The starting design is an 88-residue minibinder that lays its first strand along a strand of the target, a transposase IS200-like domain-containing protein from Planctomycetota, and rests its second helix against a neighboring helix and sheet.

Target: MGDAPLAYFFTWTTYGTWLPGDARSWVDGATHQIHFTPDPQREARARAALVEPPLTLNLAQRLVVAKVVRDHCRIRGWELHAVNVRTQHVHVVAGILCAPAKALAEFKAWATRRLKESQPTRQHWWTEGGSKQPLWREDELEAAILYVRDYQ

Starting binder: QIYKIEIYIEVPPTLDADKVTEEVADAVKRQAREVKEREKDDSKVTIRVEKLGPNKSVISIEAESKRVQNLLWFRLLDFFLGEGFYLR

Every structure and binding outcome here is predicted, not measured.

Binder Glu6, Tyr8 and Glu10 pair through their backbones with target His32, Ile34 and Phe36. On the binder's second helix, Trp73, Phe74 and Leu77 supply hydrophobic contacts, while Asn70 and Asp78 make hydrogen bonds. Each mutant is built on the best design so far, the incumbent.

## Mutant 1

Against the starting design, I5N+E6K+E10H+Q69T sharply lowers predicted affinity. Binder His10 now pairs with target Ile34 as well as Phe36, and binder Tyr8 trades Phe36 for target His32. The strand seems to slip out of register, though no single substitution can be blamed.

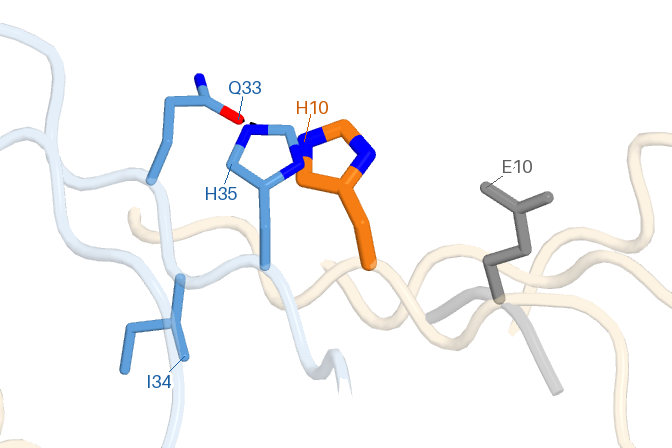
E10H near target Gln33, Ile34 and His35, with the old binder overlaid on the new pose (old side chain gray, new orange, target residues blue). Here and below, any dashes link polar atoms that lie close in one sampled model; a bond that most other predictions lack is treated as absent in the text.

## Mutant 2

For Y8F+L81G+G82I, the computed verdict is a gain. Binder Phe8 keeps the tyrosine's contacts, suggesting the hydroxyl is dispensable. Binder Gly81 gives up leucine's contacts with target Thr11 and Thr13 but forms a backbone hydrogen bond to target Trp18, which binder Ile82 also grazes. Moving the bulk one position along may suit this surface. All three substitutions enter the incumbent.

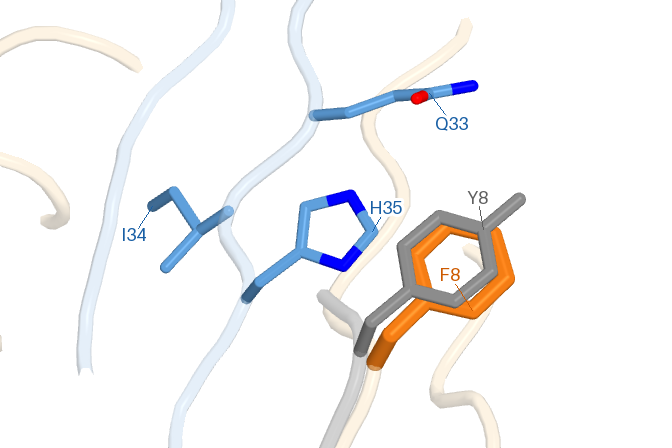
Y8F beside target Gln33, Ile34 and His35.

## Mutant 3

R48K+K66N+E83G+F85P is predicted to favor binding. Binder positions 48, 83 and 85 make no lasting target contact before or after, and position 66 loosens against target Asp139. Elsewhere, binder Tyr3 reaches target His32 and binder Leu71 reaches target Tyr147. The contacts offer no clear explanation, though glycine and proline could reshape the binder's last loop. All four are carried forward.

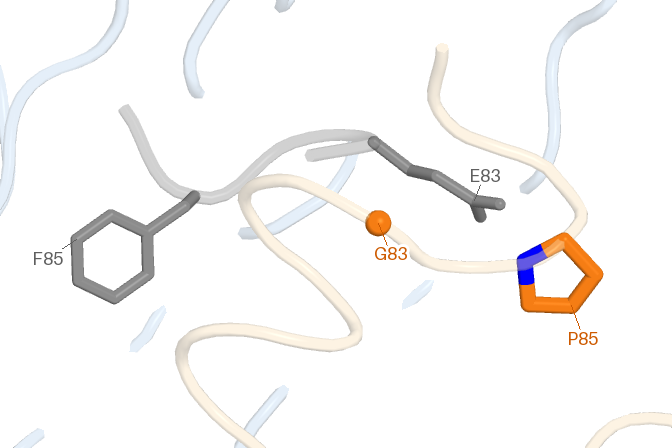
F85P and E83G, with the old binder overlaid on the new pose and no target residue close enough to draw.

## Mutant 4

The binder carrying E10D+R38K+Q69R is expected to underperform the incumbent. Binder Asp10 and Lys38 preserve their predecessors' hydrogen bonds, and Arg69 gains contact with target His32. Binder Asn70, however, loses both hydrogen bonds to target Asp139, which may outweigh a new one from binder Asn66.

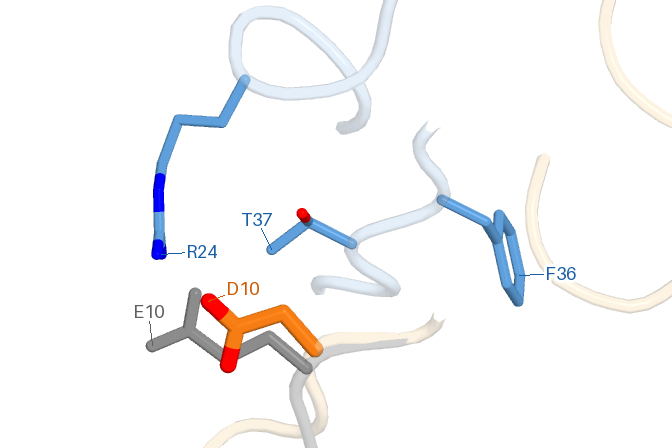
E10D near target Arg24, Phe36 and Thr37.

## Mutant 5

The modelled effect of F8I+N70R+L71M on binding is unfavorable. Binder Ile8 and Met71 retain the earlier contacts. Binder Arg70 replaces asparagine's hydrogen bonds with salt bridges to target Asp139 and Glu140, but also approaches target Arg137. Repulsion between the arginines may offset that attraction.

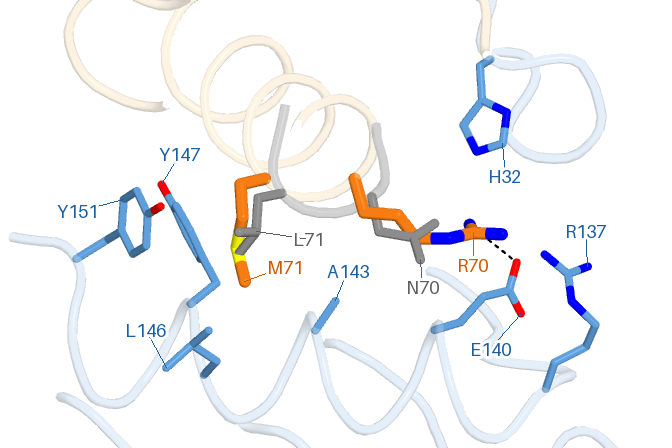
N70R and L71M among target His32, Arg137, Glu140, Ala143, Leu146, Tyr147 and Tyr151.

## Mutant 6

Relative to the incumbent, L15Q+E39M+F80Q lowers predicted affinity. Binder Phe80 lies against target Ile34 and Phe36, whereas polar Gln80 sits by target Tyr151 as the binder repositions. Binder Gln15 loses target Pro38, and binder Met39 drops glutamate's hydrogen bond to Tyr151. Losing hydrophobic contact is a plausible cause.

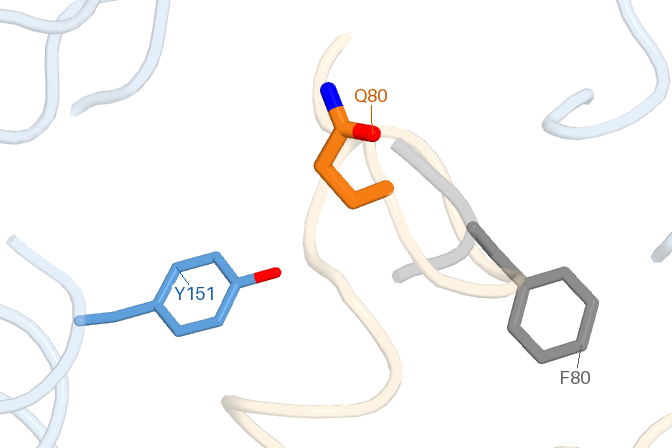
F80Q near target Tyr151, with the old binder overlaid on the new pose.

## Mutant 7

E10D+I82G+R88Q comes out as a predicted loss. Binder Asp10 still pairs with target Phe36, and position 88 remains marginal, but binder Gly82 forfeits isoleucine's contact with target His89. Aspartate also favors strands less than glutamate does, so either change could contribute.

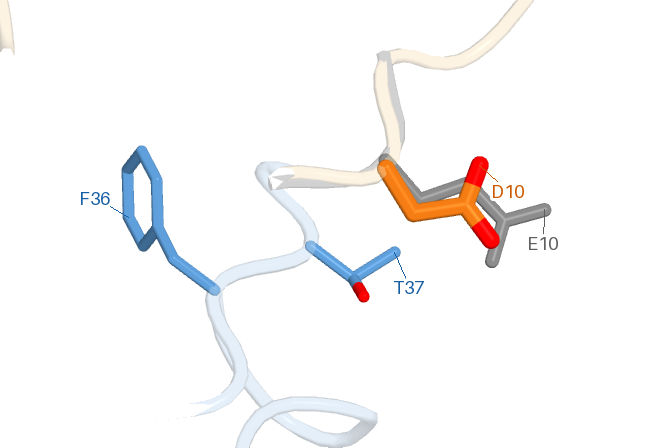
E10D beside target Phe36 and Thr37.

## Mutant 8

E6M+L15V+F74L has a neutral influence on computed binding, and the incumbent stays. Binder Met6 loses the side-chain hydrogen bond to target Gln33 but keeps its backbone pairing, while Val15 retreats from target Pro38 and Pro40. Binder Leu74 retains target Phe9, Ala144 and Tyr147, losing Leu135 and Ala143. A smaller hydrophobic residue apparently suffices here.

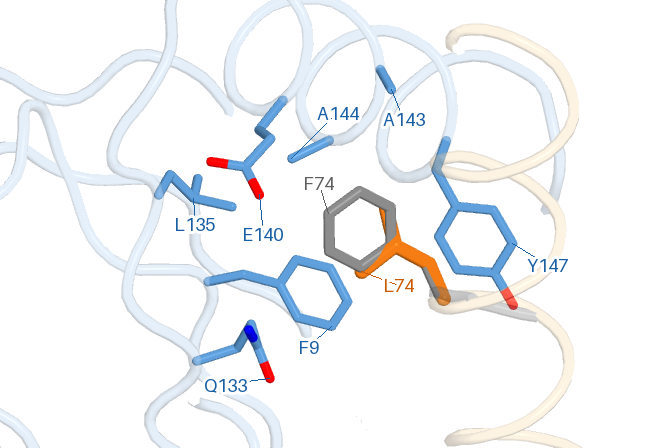
F74L among target Phe9, Gln133, Leu135, Glu140, Ala143, Ala144 and Tyr147.

## Mutant 9

With I9L+E39P+R67H+L87A, the binder is predicted to fall short of the incumbent. Binder Leu9 adds contact with target Pro38, and positions 67 and 87 have little to lose. Binder Pro39 touches target Tyr151 without glutamate's hydrogen bond. Proline may also disturb the first helix, whose Val24 leaves target Phe36.

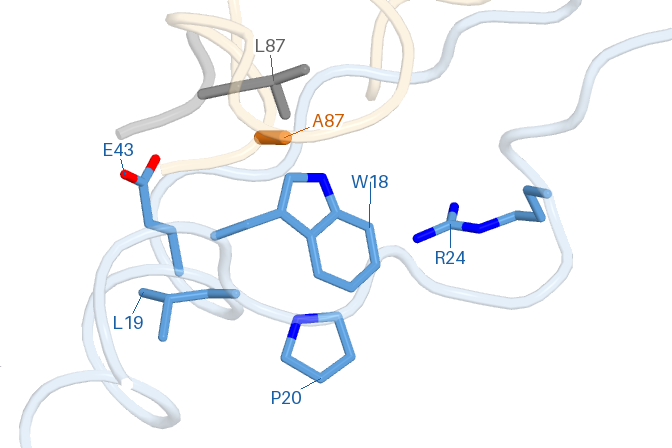
L87A near target Trp18, Leu19, Pro20, Arg24 and Glu43.

## Mutant 10

The expected effect of E6N+E10P+I82R on binding is strongly unfavorable. Proline has no amide hydrogen to donate, and binder Pro10 loses the backbone pairing with target Phe36, as does neighboring Ile9 its side-chain contact. Binder Asn6 stays paired and Arg82 gains a hydrogen bond to target His89, so the frayed strand is the likeliest cause.

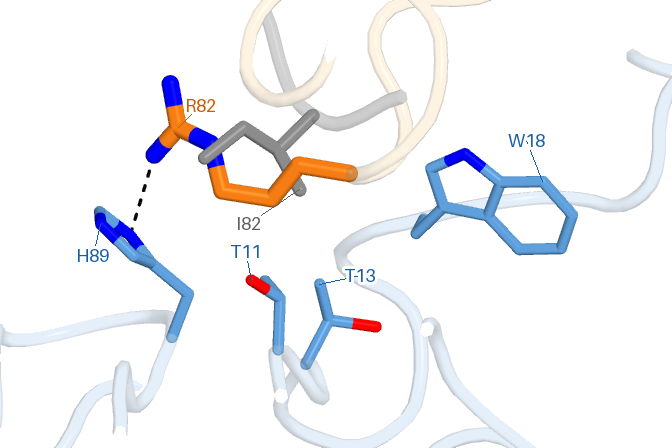
I82R near target Thr11, Thr13, Trp18 and His89.

## Mutant 11

Y3D+W73M+L87A lowers modelled affinity below the incumbent's. Binder Asp3 only brushes target His32, which tyrosine contacts more fully, and Ala87 remains peripheral. Binder Met73 keeps target Val27, His32 and Ile34 but loses Gln133. Removing two aromatic rings around His32 may be the cost.

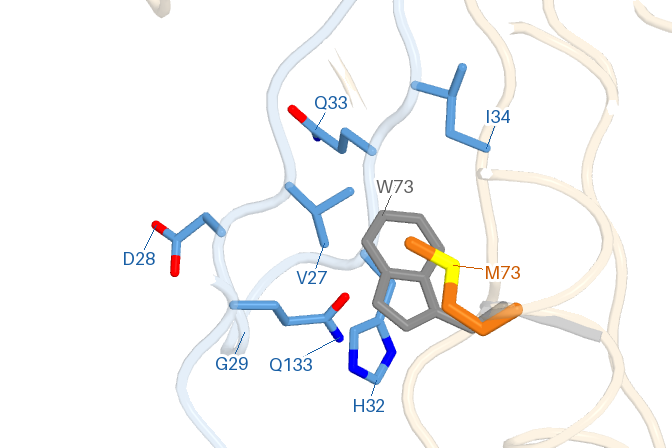
W73M among target Val27, Asp28, Gly29, His32, Gln33, Ile34 and Gln133.

## Mutant 12

For R38N+E39R+L87V+R88G, the computed verdict is a loss. Binder Asn38 loses arginine's hold on the backbone of target Asp150 and on Tyr151, perhaps because it is too short. Binder Arg39 forms a salt bridge with Asp150, but the binder settles differently, and its positions 87 and 88 lose their faint contacts.

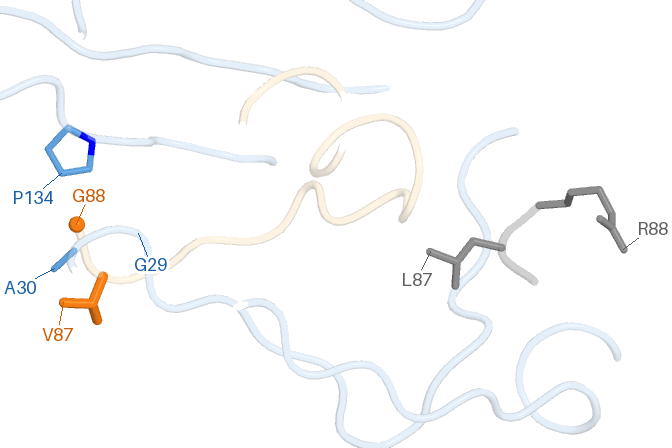
L87V and R88G near target Gly29, Ala30 and Pro134, with the old binder overlaid on the new pose.

## Mutant 13

E10Y+F74T+I82M is predicted to disfavor binding strongly. Of the phenylalanine's hydrophobic contacts, binder Thr74 retains only target Tyr147. Threonine is probably too small and polar for a site that accepts leucine. Binder Tyr10 adds a hydrogen bond to target His35, and binder Met82 moves from target His89 to Ser25 and Val27, so blame may be shared.

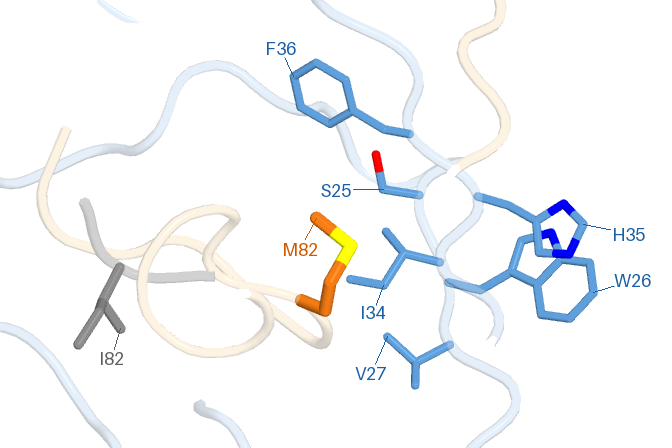
I82M near target Ser25, Trp26, Val27, Ile34, His35 and Phe36, with the old binder overlaid on the new pose.

## Mutant 14

The binder bearing Y3V+I5S+N70K+L76W is expected to trail the incumbent. Binder Val3 loses target His32, while positions 5 and 76 remain marginal. Binder Lys70 bonds to target His32 and Glu140 but abandons Asp139. As with arginine, a new salt bridge brings no overall benefit.

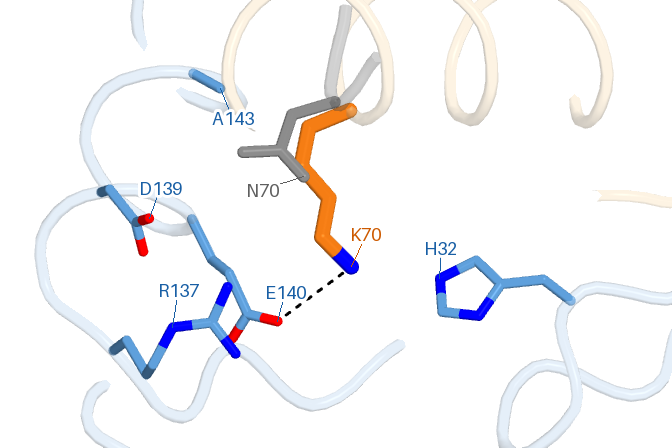
N70K among target His32, Arg137, Asp139, Glu140 and Ala143.

## Mutant 15

E6L+R38K+W73F+G81W has no net effect on predicted binding and is not kept. Binder Leu6, Lys38 and Trp81 all preserve the hydrogen bonds to target backbone or Trp18. Binder Phe73 loses target Val27 and Ile34, while binder Trp81 adds contact with target Trp18, Gly130 and Ser131. These changes may cancel.

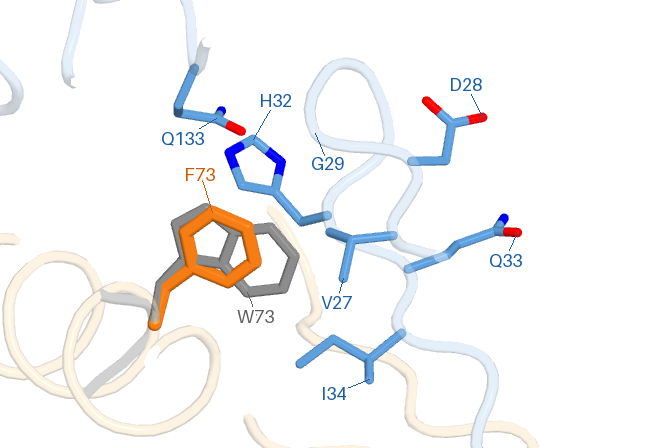
W73F among target Val27, Asp28, Gly29, His32, Gln33, Ile34 and Gln133.

## Mutant 16

E39Q+L87F+R88E keeps predicted affinity at baseline, leaving the incumbent in place. Binder Gln39 loses the hydrogen bond to target Tyr151. The binder's tail, previously just skimming target Glu43, now sets Phe87 against target Ser25 and Trp26 and bonds Glu88's backbone to target Ser131 and Lys132. Additional contacts need not improve a design.

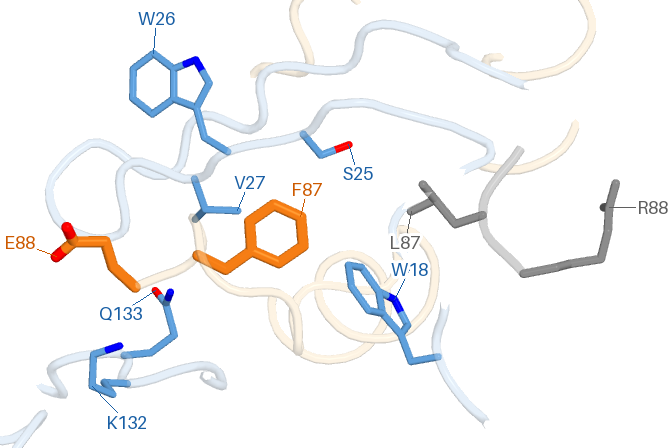
L87F and R88E near target Trp18, Ser25, Trp26, Val27, Lys132 and Gln133, with the old binder overlaid on the new pose.

## The final design

The best design is mutant 3, carrying Y8F+R48K+K66N+L81G+G82I+E83G+F85P. It is predicted to bind better than the start, with a confidently modelled interface.

Final binder: QIYKIEIFIEVPPTLDADKVTEEVADAVKRQAREVKEREKDDSKVTIKVEKLGPNKSVISIEAESNRVQNLLWFRLLDFFGIGGPYLR

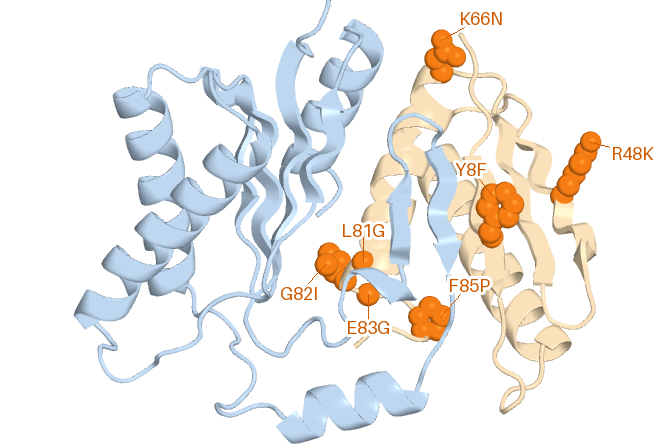
The final complex, with the target pale blue, the binder pale orange and side chains that differ from the start as orange spheres.

Because substitutions always come in groups, individual preferences are inferences. The predictions favor a binder strand paired in register with target His32, Ile34 and Phe36 through positions 6, 8 and 10. Position 6 tolerates methionine or leucine, whereas every mutant replacing Glu10 fares worse.

On the binder's second helix, they favor an aromatic residue at 73, phenylalanine or leucine at 74 against target Phe9 and Tyr147, and Phe80 over target Ile34 and Phe36. Gly81 with Ile82 suits the surface near target Trp18 and His89. Among polar contacts, they favor binder Asn70 at target Asp139 and a long basic side chain at binder position 38 reaching target Asp150. Binder Asp78, which bonds to target His91 and Tyr147, is never varied.

The modelled losses argue against proline in the binder's paired strand or first helix, polar residues at 74 or 80, and a positive charge at 70.